Side-chain swaps in a nanobody against phosphomevalonate kinase

Target, a eukaryotic phosphomevalonate kinase: MTQPKIIFLFSGKRKSGKDFISEKLLSRFPPPCATIIRLSAPLKHEYASQHGLDYTELLTASQYKEQHRHDMIKWGEQVRARDPSYFIIRAVHLAKGESFPVWIVSDMRRRSDLQYFRTNYPNECVTVRVSASPDARVNRGWKFTKGVDDAASECDLDDVCAWDHDIDTSHGDEATTSALIGQLLQRCRDVGVVVT

Starting nanobody, numbered sequentially rather than by an antibody scheme: EVQLVESGGGLVQPGGSLTLSCAASGFTFSTYTMAWYRQAPGKKRELVAYIFYDGVTAYMKSVKGRFTISRDNAKNSVYLQMNSLRAEDTAVYYCAAWNLLTPEEYWGQGTLVTVSS

This is the structural model for those sequences.
């Protein structure tokens, strides 16, 4: 499989709407054209496997997940300190990225993530920052969690000011979301990707 | 005692091929991610290829399609098949090993590959 033709790098804080927008974008492609890459997905899978834990419970049971959350985050930081590209490579593999011309990276959080993609795919990257007011995030069920929301990984991109696209989802305006999706689909057409 | 011993380096002409080998001892080989790194004179060390504990591979862009990493857990060995060699592939190649449960990483001493007419 050749290189992807385009990579959308979504960034935004918890409950900013980035997952909603990335899924909405995915739905606009025929099934063999695009894949969602979740950079956080390998951490849970690898942590469960390496520590003899139940992966399904880490995904579903809130108390089981919360009991291990801090240890998992700490372990993930140790892995990234050794190799900032490790989880990115695993995430691309898990998403079968080599089989898709369009990559939707739904949860970019780190400058090292951004640097990896720009270094290895200098002509394919389109960055998208998704923001929402604290009130909008609270209304979507966000509760500030010490050790999570103030972690370096949640704040690392806060001072990046050169995004290719950004969107404010505070008001849940469907027209604004549709306009962004249209712009992203045009980026796909510009590189020869067929969209619906 | 952990040891990683590289072999197979040498002088080769552009367009030629080499196979590097790395023999490992002193740890449970099958649970480790193995990698090849290289360092050209005056350059920083760079990743060439990974082979993860579960057999998944990854390559740097400039070697993809030309190099193949493989492992033989029965022989505790990792290999790098290098085809269509170019002058810019000239470097000391290092074998490395780590797993996700420990902070230790292990390195070999390196084997020199020279691609020249």
């Amino acid at each position: 499989m050749t290189q992807p033709k385009i990579i959308f790098l979504f960034s935004g804080k918890r409950k900013s709407g980035k997952d909603f927008i990335s899924e909405k974008l995915l739905s606009r492609f025929p099934p063999p054209c695009a894949t969602i890459i979740r950079l956080s997905a390998p951490l849970k899978h690898e942590y469960a496997s390496q520590h003899g834990l139940d992966y399904t419970e880490l995904l579903t049971a809130s108390q089981y997940k919360e009991q291990h959350r801090h240890d998992m985050i700490k372990w993930g930081e140790q892995v990234r300190a050794r190799d900032p590209s490790y989880f990115i490579i695993r995430a691309v593999h898990l998403a079968k990225g080599e089989s898709f011309p369009v990559w939707i990276v739904s949860d970019m959080r780190r400058r090292s993530d951004l640097q990896y993609f720009r270094t290895n795919y200098p002509n394919e990257c389109v960055t998208v920052r998704v923001s929402a007011s604290p009130d909008a995030r609270v209304n979507r069920g966000w509760k500030f969690t010490k050790g999570v929301d103030d972690a370096a990984s949640e704040c690392d991109l806060d001072d990046v000011c050169a995004w290719d696209h950004d969107i404010d989802t505070s008001h849940g305006d469907e027209a604004t979301t549709s306009a962004l999706i249209g712009q992203l689909l045009q980026r796909c057409r510009d590189v020869g990707v067929v969209v619906t | 005692e952990v040891q990683l011993v590289e072999s197979g380096g040498g002088l080769v002409q552009p367009g030629g091929s080499l196979t590097l080998s790395c023999a490992a001892s002193g740890f449970t080989f099958s649970t480790y991610t193995m990698a090849w790194y290289r360092q050209a004179p005056g350059k920083k060390r760079e990743l060439v290829a990974y082979i993860f504990y579960d057999g998944v591979t990854a390559y740097m862009k400039s070697v993809k399609g030309r190099f193949t990493i493989s492992r033989d857990n029965a022989k505790n060995s990792v290999y790098l098949q290098m085809n269509s060699l170019r002058a810019e592939d000239t470097a000391v190649y290092y074998c490395a090993a780590w797993n996700l449960l420990t902070p230790e990483e292990y390195w070999g001493q390196g084997t020199l590959v020279t691609v020249s007419s």

All structures and outcomes here were predicted by computer, and none was tested in the laboratory.

1. The starting nanobody was the reference for the first mutant, P103->E in CDR3. The proline had made a backbone hydrogen bond to target R82. The modelled interaction became far weaker, and the swap was dropped. The mutant could not be placed reliably on the target, so there were no contacts to explain the loss.

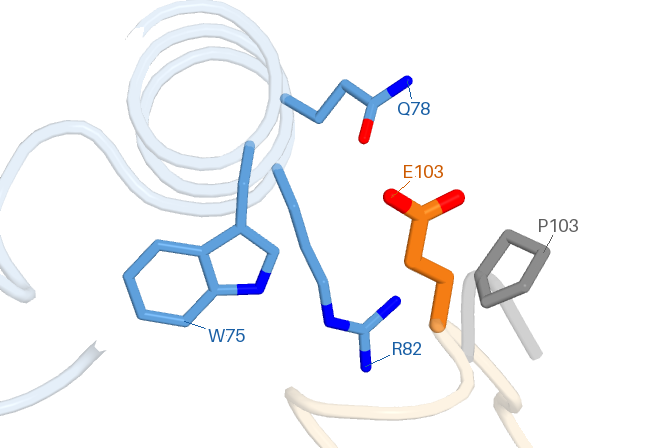
The P103->E swap, with the old side chain in gray, the new one in orange, and target W75, Q78 and R82 in blue. Dashes in these pictures mark polar contacts in a single prediction; the discussion ignores those that don't recur across predictions.

2. V56->T changed a CDR2 valine that rested against H93 on a target helix. This weakened the modelled interaction, and the reference stood. No trustworthy binding position emerged. Threonine is close to valine in shape but has a hydroxyl in place of a methyl, so the site may prefer a nonpolar surface.

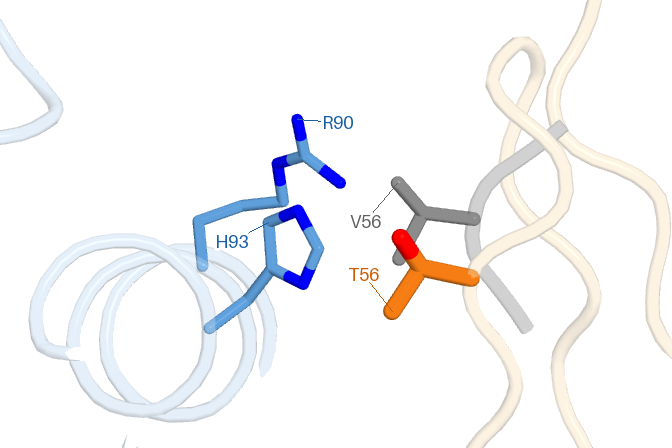
The V56->T swap beside target R90 and H93.

3. T33->Q replaced a CDR1 threonine that only grazed target Y86. The modelled interaction grew stronger, and this mutant became the reference. Q33 lay against Y86, while binder W98 gained a contact with target D83. The longer side chain probably spanned a gap to the aromatic ring that threonine could not fill.

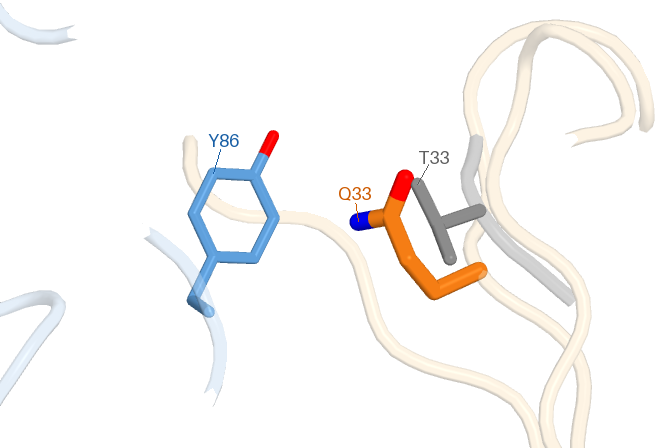
The T33->Q swap with target Y86.

4. F52->W and L101->V were made together. In CDR2, F52 had nestled against target Y86, I89 and R90, whereas L101 in CDR3 just brushed target Q50. The result was a much weaker modelled interaction, and neither swap was kept. The mutant had no dependable placement. Tryptophan may have been too bulky for the space around F52, but its effect could not be separated from the valine's.

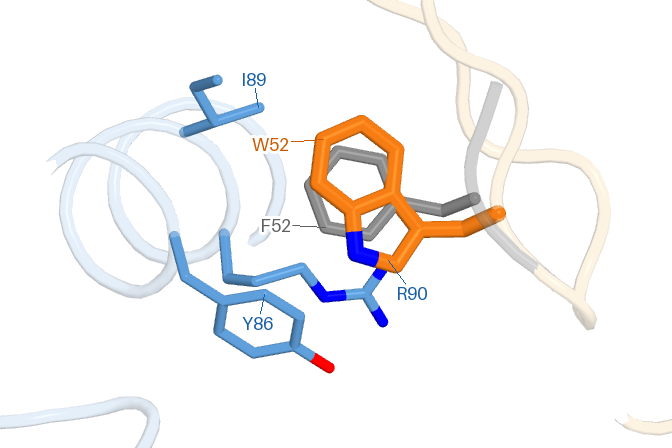
The F52->W swap with target Y86, I89 and R90.

5. V56->L was paired with P103->F. The valine had contacted target H93, and in this reference the proline made only glancing contact with target R82. Together the swaps strengthened the modelled interaction, and both entered the reference. L56 reached target R90 as well as H93, and F103 lay across target W75, Q78 and V79. Binder N99 and T102 lost their backbone hydrogen bonds to R82, but binder E105 now leaned on that arginine and formed a salt bridge with it. Both larger side chains plausibly buried more helical surface, though neither could be credited alone.

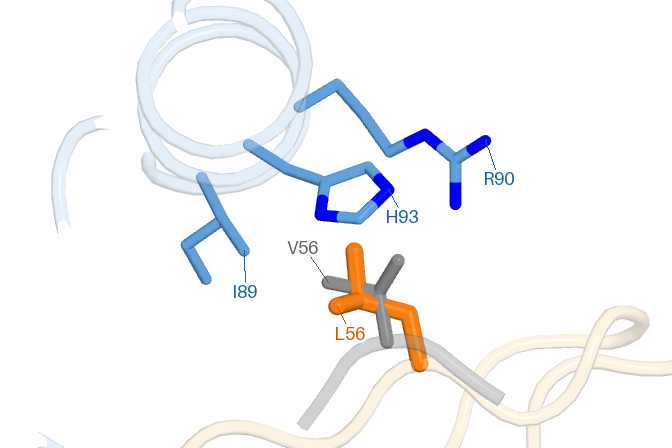
The V56->L swap near target I89, R90 and H93.

6. W98->Q exchanged a CDR3 tryptophan that sat against target R82 and Y86. The modelled interaction weakened, so tryptophan stayed. Q98 scarcely reached R82, and although binder F103 picked up contact with that arginine, binder L100 no longer packed against target W75 and V79. The broad indole ring probably both covered the target and supported the neighboring part of the loop.

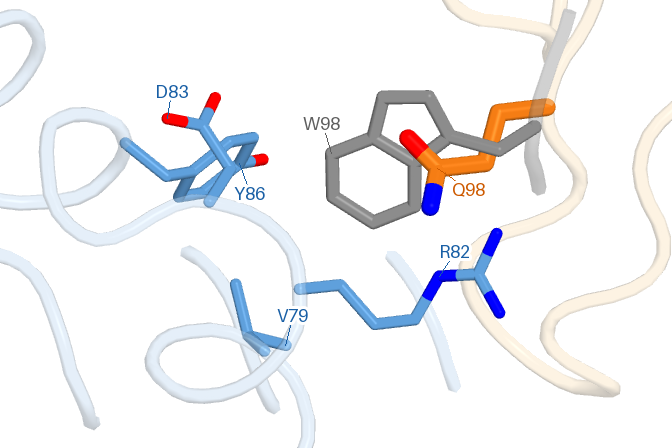
The W98->Q swap with target V79, R82, D83 and Y86.

7. Y53->P and F103->L came as a pair. Y53 in CDR2 had hydrogen-bonded to target E46, and F103 had covered target W75, Q78 and V79. This mutant had a weaker modelled interaction than the reference and was set aside. P53 held no lasting contact, and L103 kept only Q78. Packing was also lost between binder Q33 and target Y86, and between binder L100 and target W75 and V79. The missing hydrogen bond, the smaller side chain at 103, or both could have been responsible.

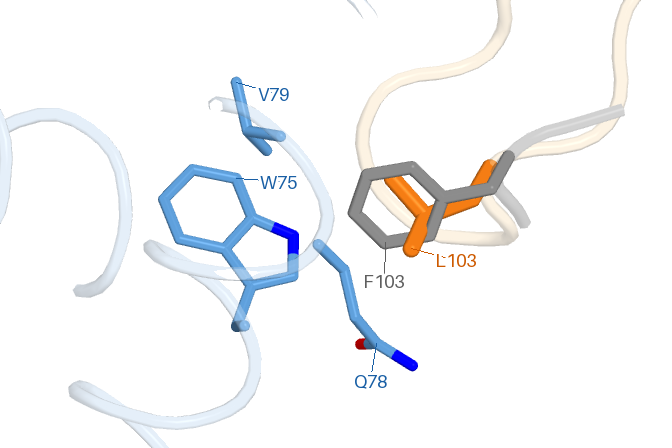
The F103->L swap beside target W75, Q78 and V79.

8. F103->S changed only the phenylalanine lying on target W75, Q78 and V79. The modelled interaction lost strength, and F103 was retained. Serine made no consistent contact with the target. Since this swap stood alone, it suggested that the ring's coverage of this largely nonpolar patch mattered, and that a small polar group could not replace it.

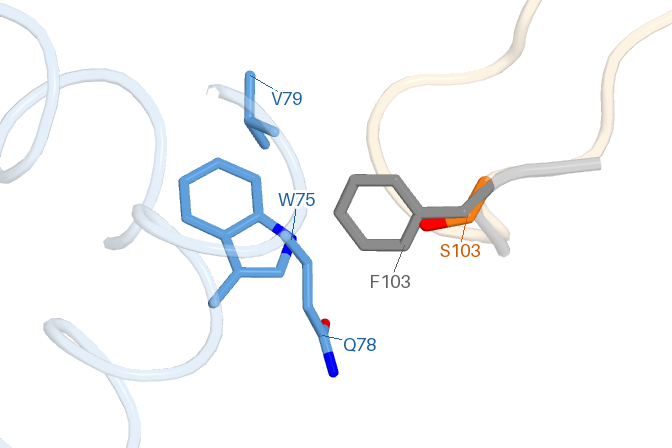
The F103->S swap with target W75, Q78 and V79.

9. Y59->I altered a CDR2 tyrosine that skimmed target N120. The modelled interaction stayed about the same, and the reference kept its tyrosine. I59 had no regular partner on the target, while binder Y50 gained contact with target Y86. Position 59 appeared to lie at the rim, where losing a marginal contact cost little.

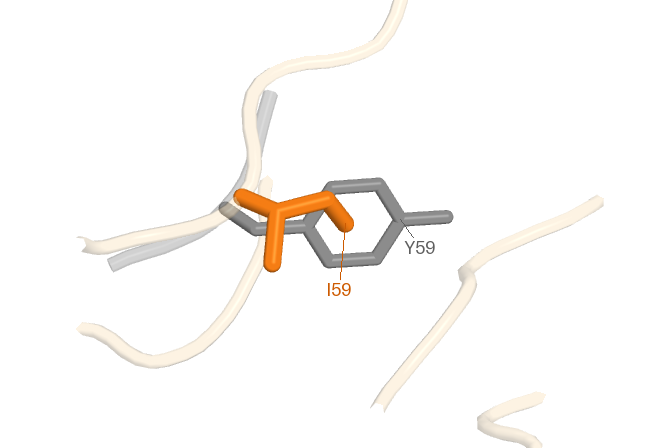
The Y59->I swap, with no target residue close enough to be drawn.

10. L100->P replaced a CDR3 leucine that touched target Q50, W75, V79 and Y86 and made a backbone hydrogen bond to W75. A stronger modelled interaction made this mutant the new reference. P100 kept the hydrogen bond and the contacts with Q50 and Y86, but gave up the packing against W75 and V79. Elsewhere, binder L56 gained target I89, and binder E105 stopped packing against target R82 while keeping its salt bridge. These contacts did not readily explain the gain. Proline restricts the backbone and may have held the loop in a suitable shape.

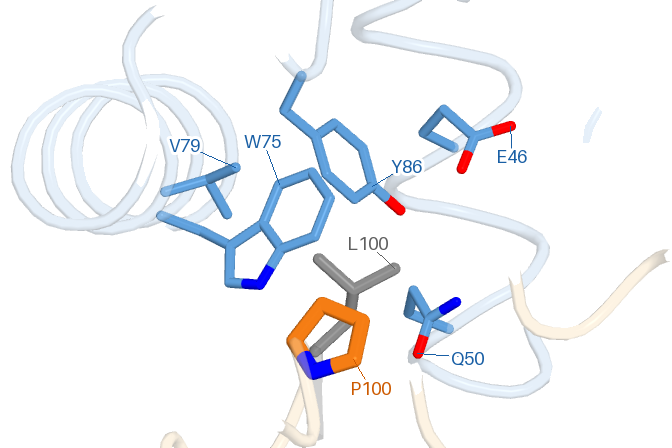
The L100->P swap among target E46, Q50, W75, V79 and Y86.

11. F52->L changed the ring seated against target Y86, I89 and R90. The modelled interaction weakened sharply, and the swap was discarded. No reliable arrangement of the complex was found. Leucine is also hydrophobic, so the site seemed to need something more specific, perhaps phenylalanine's size and flat face. That would also fit the earlier mutant with tryptophan here.

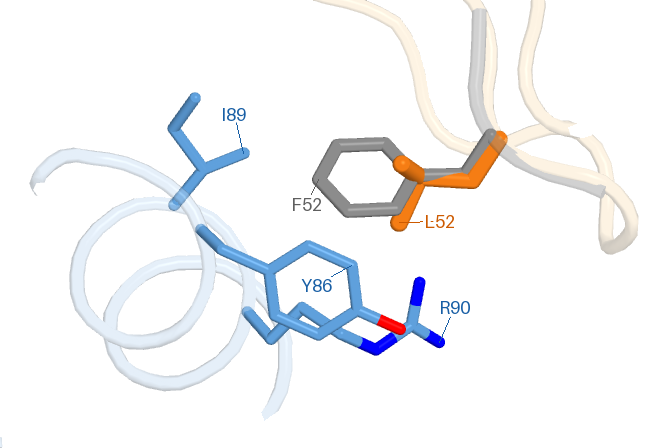
The F52->L mutant laid onto the reference's pose, with target Y86, I89 and R90.

12. Y50->L replaced a CDR2 tyrosine that hydrogen-bonded to target D83 and rested on both D83 and I89. There was little change in the modelled interaction, and the swap was not carried forward. L50 kept only the I89 contact, and binder K64 gained one with target M1. The hydrogen bond therefore looked dispensable, perhaps because nonpolar contact with I89 was enough.

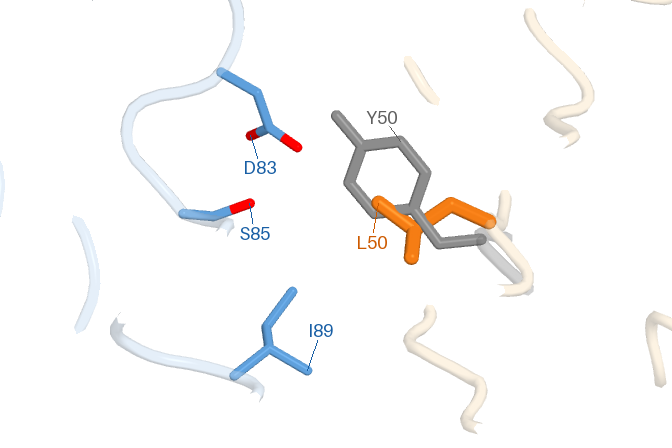
The Y50->L swap near target D83, S85 and I89.

13. Y53->P was next made alone, at the tyrosine that hydrogen-bonded to target E46. The modelled interaction came out weaker, leaving the reference unchanged. P53 found no stable contact, and a new hydrogen bond between binder Y50 and target S85 evidently did not compensate. The loss of the bond to E46 was a likely cause, although proline may also have distorted CDR2. This swap could thus account for the seventh mutant's outcome, leaving the cost of leucine at 103 uncertain.

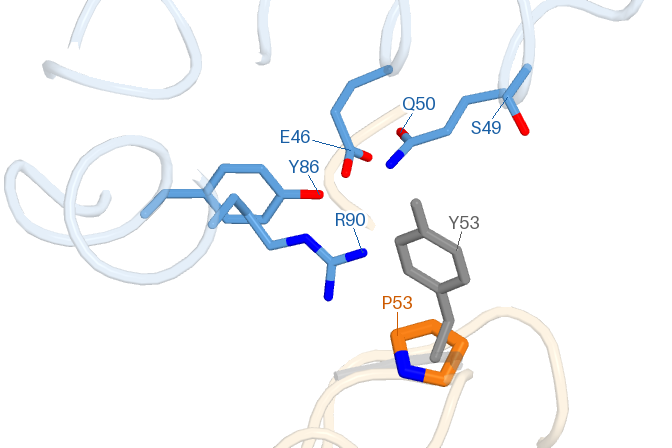
The Y53->P swap with target E46, S49, Q50, Y86 and R90.

14. Y53->D was combined with W98->F. Y53 had bonded to target E46, and W98 by now spread over target V79, R82, D83 and Y86. The pair made the modelled interaction far weaker and was rejected. D53 only brushed target Q50, and F98 retained just R82. Aspartate is short and shares the negative charge of E46, while phenylalanine covers less surface than tryptophan, so either or both may have contributed.

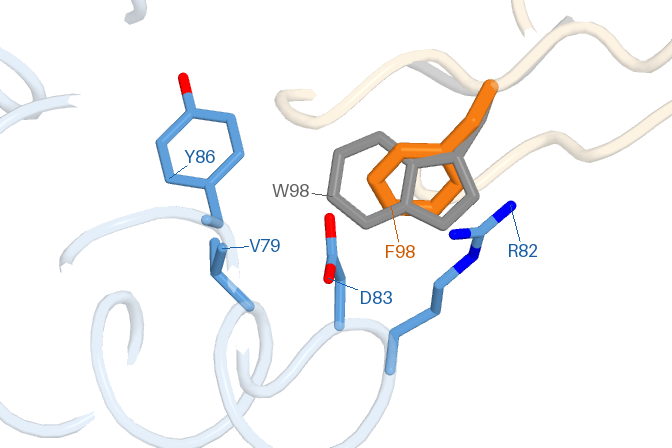
The W98->F swap beside target V79, R82, D83 and Y86.

15. Y59->E accompanied F103->P, which restored the starting residue at 103. Y59 had lightly touched target N120, and F103 had lain over target W75, Q78 and V79. The modelled interaction fell far below that of the reference, which was kept. E59 had no persistent contact, and P103 made a backbone hydrogen bond to target R82. Binder P100 traded packing against target Y86 for W75, and binder L101 gained target Q50. Losing the ring probably hurt, as it had with serine, but the new charge at 59 may have added to the damage.

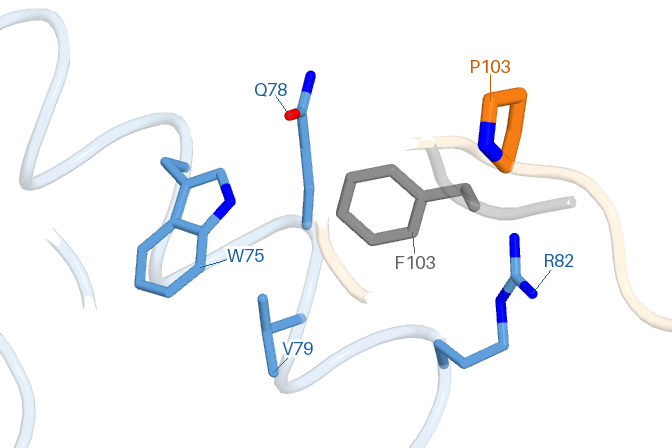
The F103->P swap with target W75, Q78, V79 and R82.

The best design overall was the tenth mutant, which carried T33->Q, V56->L, L100->P and P103->F. Its modelled interaction was far stronger than the starting nanobody's, and its interface was predicted with moderate confidence.

Final sequence: EVQLVESGGGLVQPGGSLTLSCAASGFTFSTYQMAWYRQAPGKKRELVAYIFYDGLTAYMKSVKGRFTISRDNAKNSVYLQMNSLRAEDTAVYYCAAWNPLTFEEYWGQGTLVTVSS

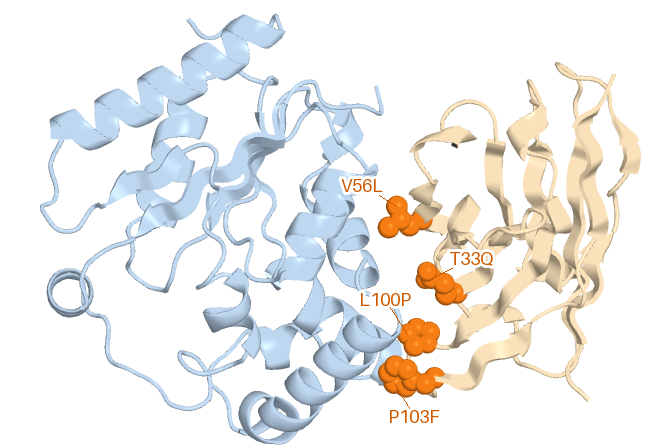
The whole final complex, with the target in pale blue, the binder in pale orange and the side chains that differ from the start as orange spheres.

For this target, the predictions favored a binder that covered the helical surface with aromatic and nonpolar side chains from CDR2 and CDR3. In CDR2, that meant phenylalanine at 52 against target Y86, I89 and R90, a nonpolar residue such as leucine at 56 beside target H93, and tyrosine at 53 to hydrogen-bond with target E46. In CDR3, it meant tryptophan at 98 over target V79, R82, D83 and Y86, proline at 100, and phenylalanine at 103 on target W75, Q78 and V79. In CDR1, glutamine was preferred to threonine at 33. Salt bridges joined binder D54 to target R90 and binder E105 to target R82, though no swap tested them.

Binder positions 50 and 59 tolerated leucine and isoleucine, respectively, without benefit. The predictions disfavored leucine at 52, proline at 53, and the polar or charged replacements tried at 56, 98 and 103. Tryptophan at 52, aspartate at 53, glutamate at 59, phenylalanine at 98, valine at 101 and leucine at 103 appeared only in pairs that fared worse, so their individual effects remained unresolved.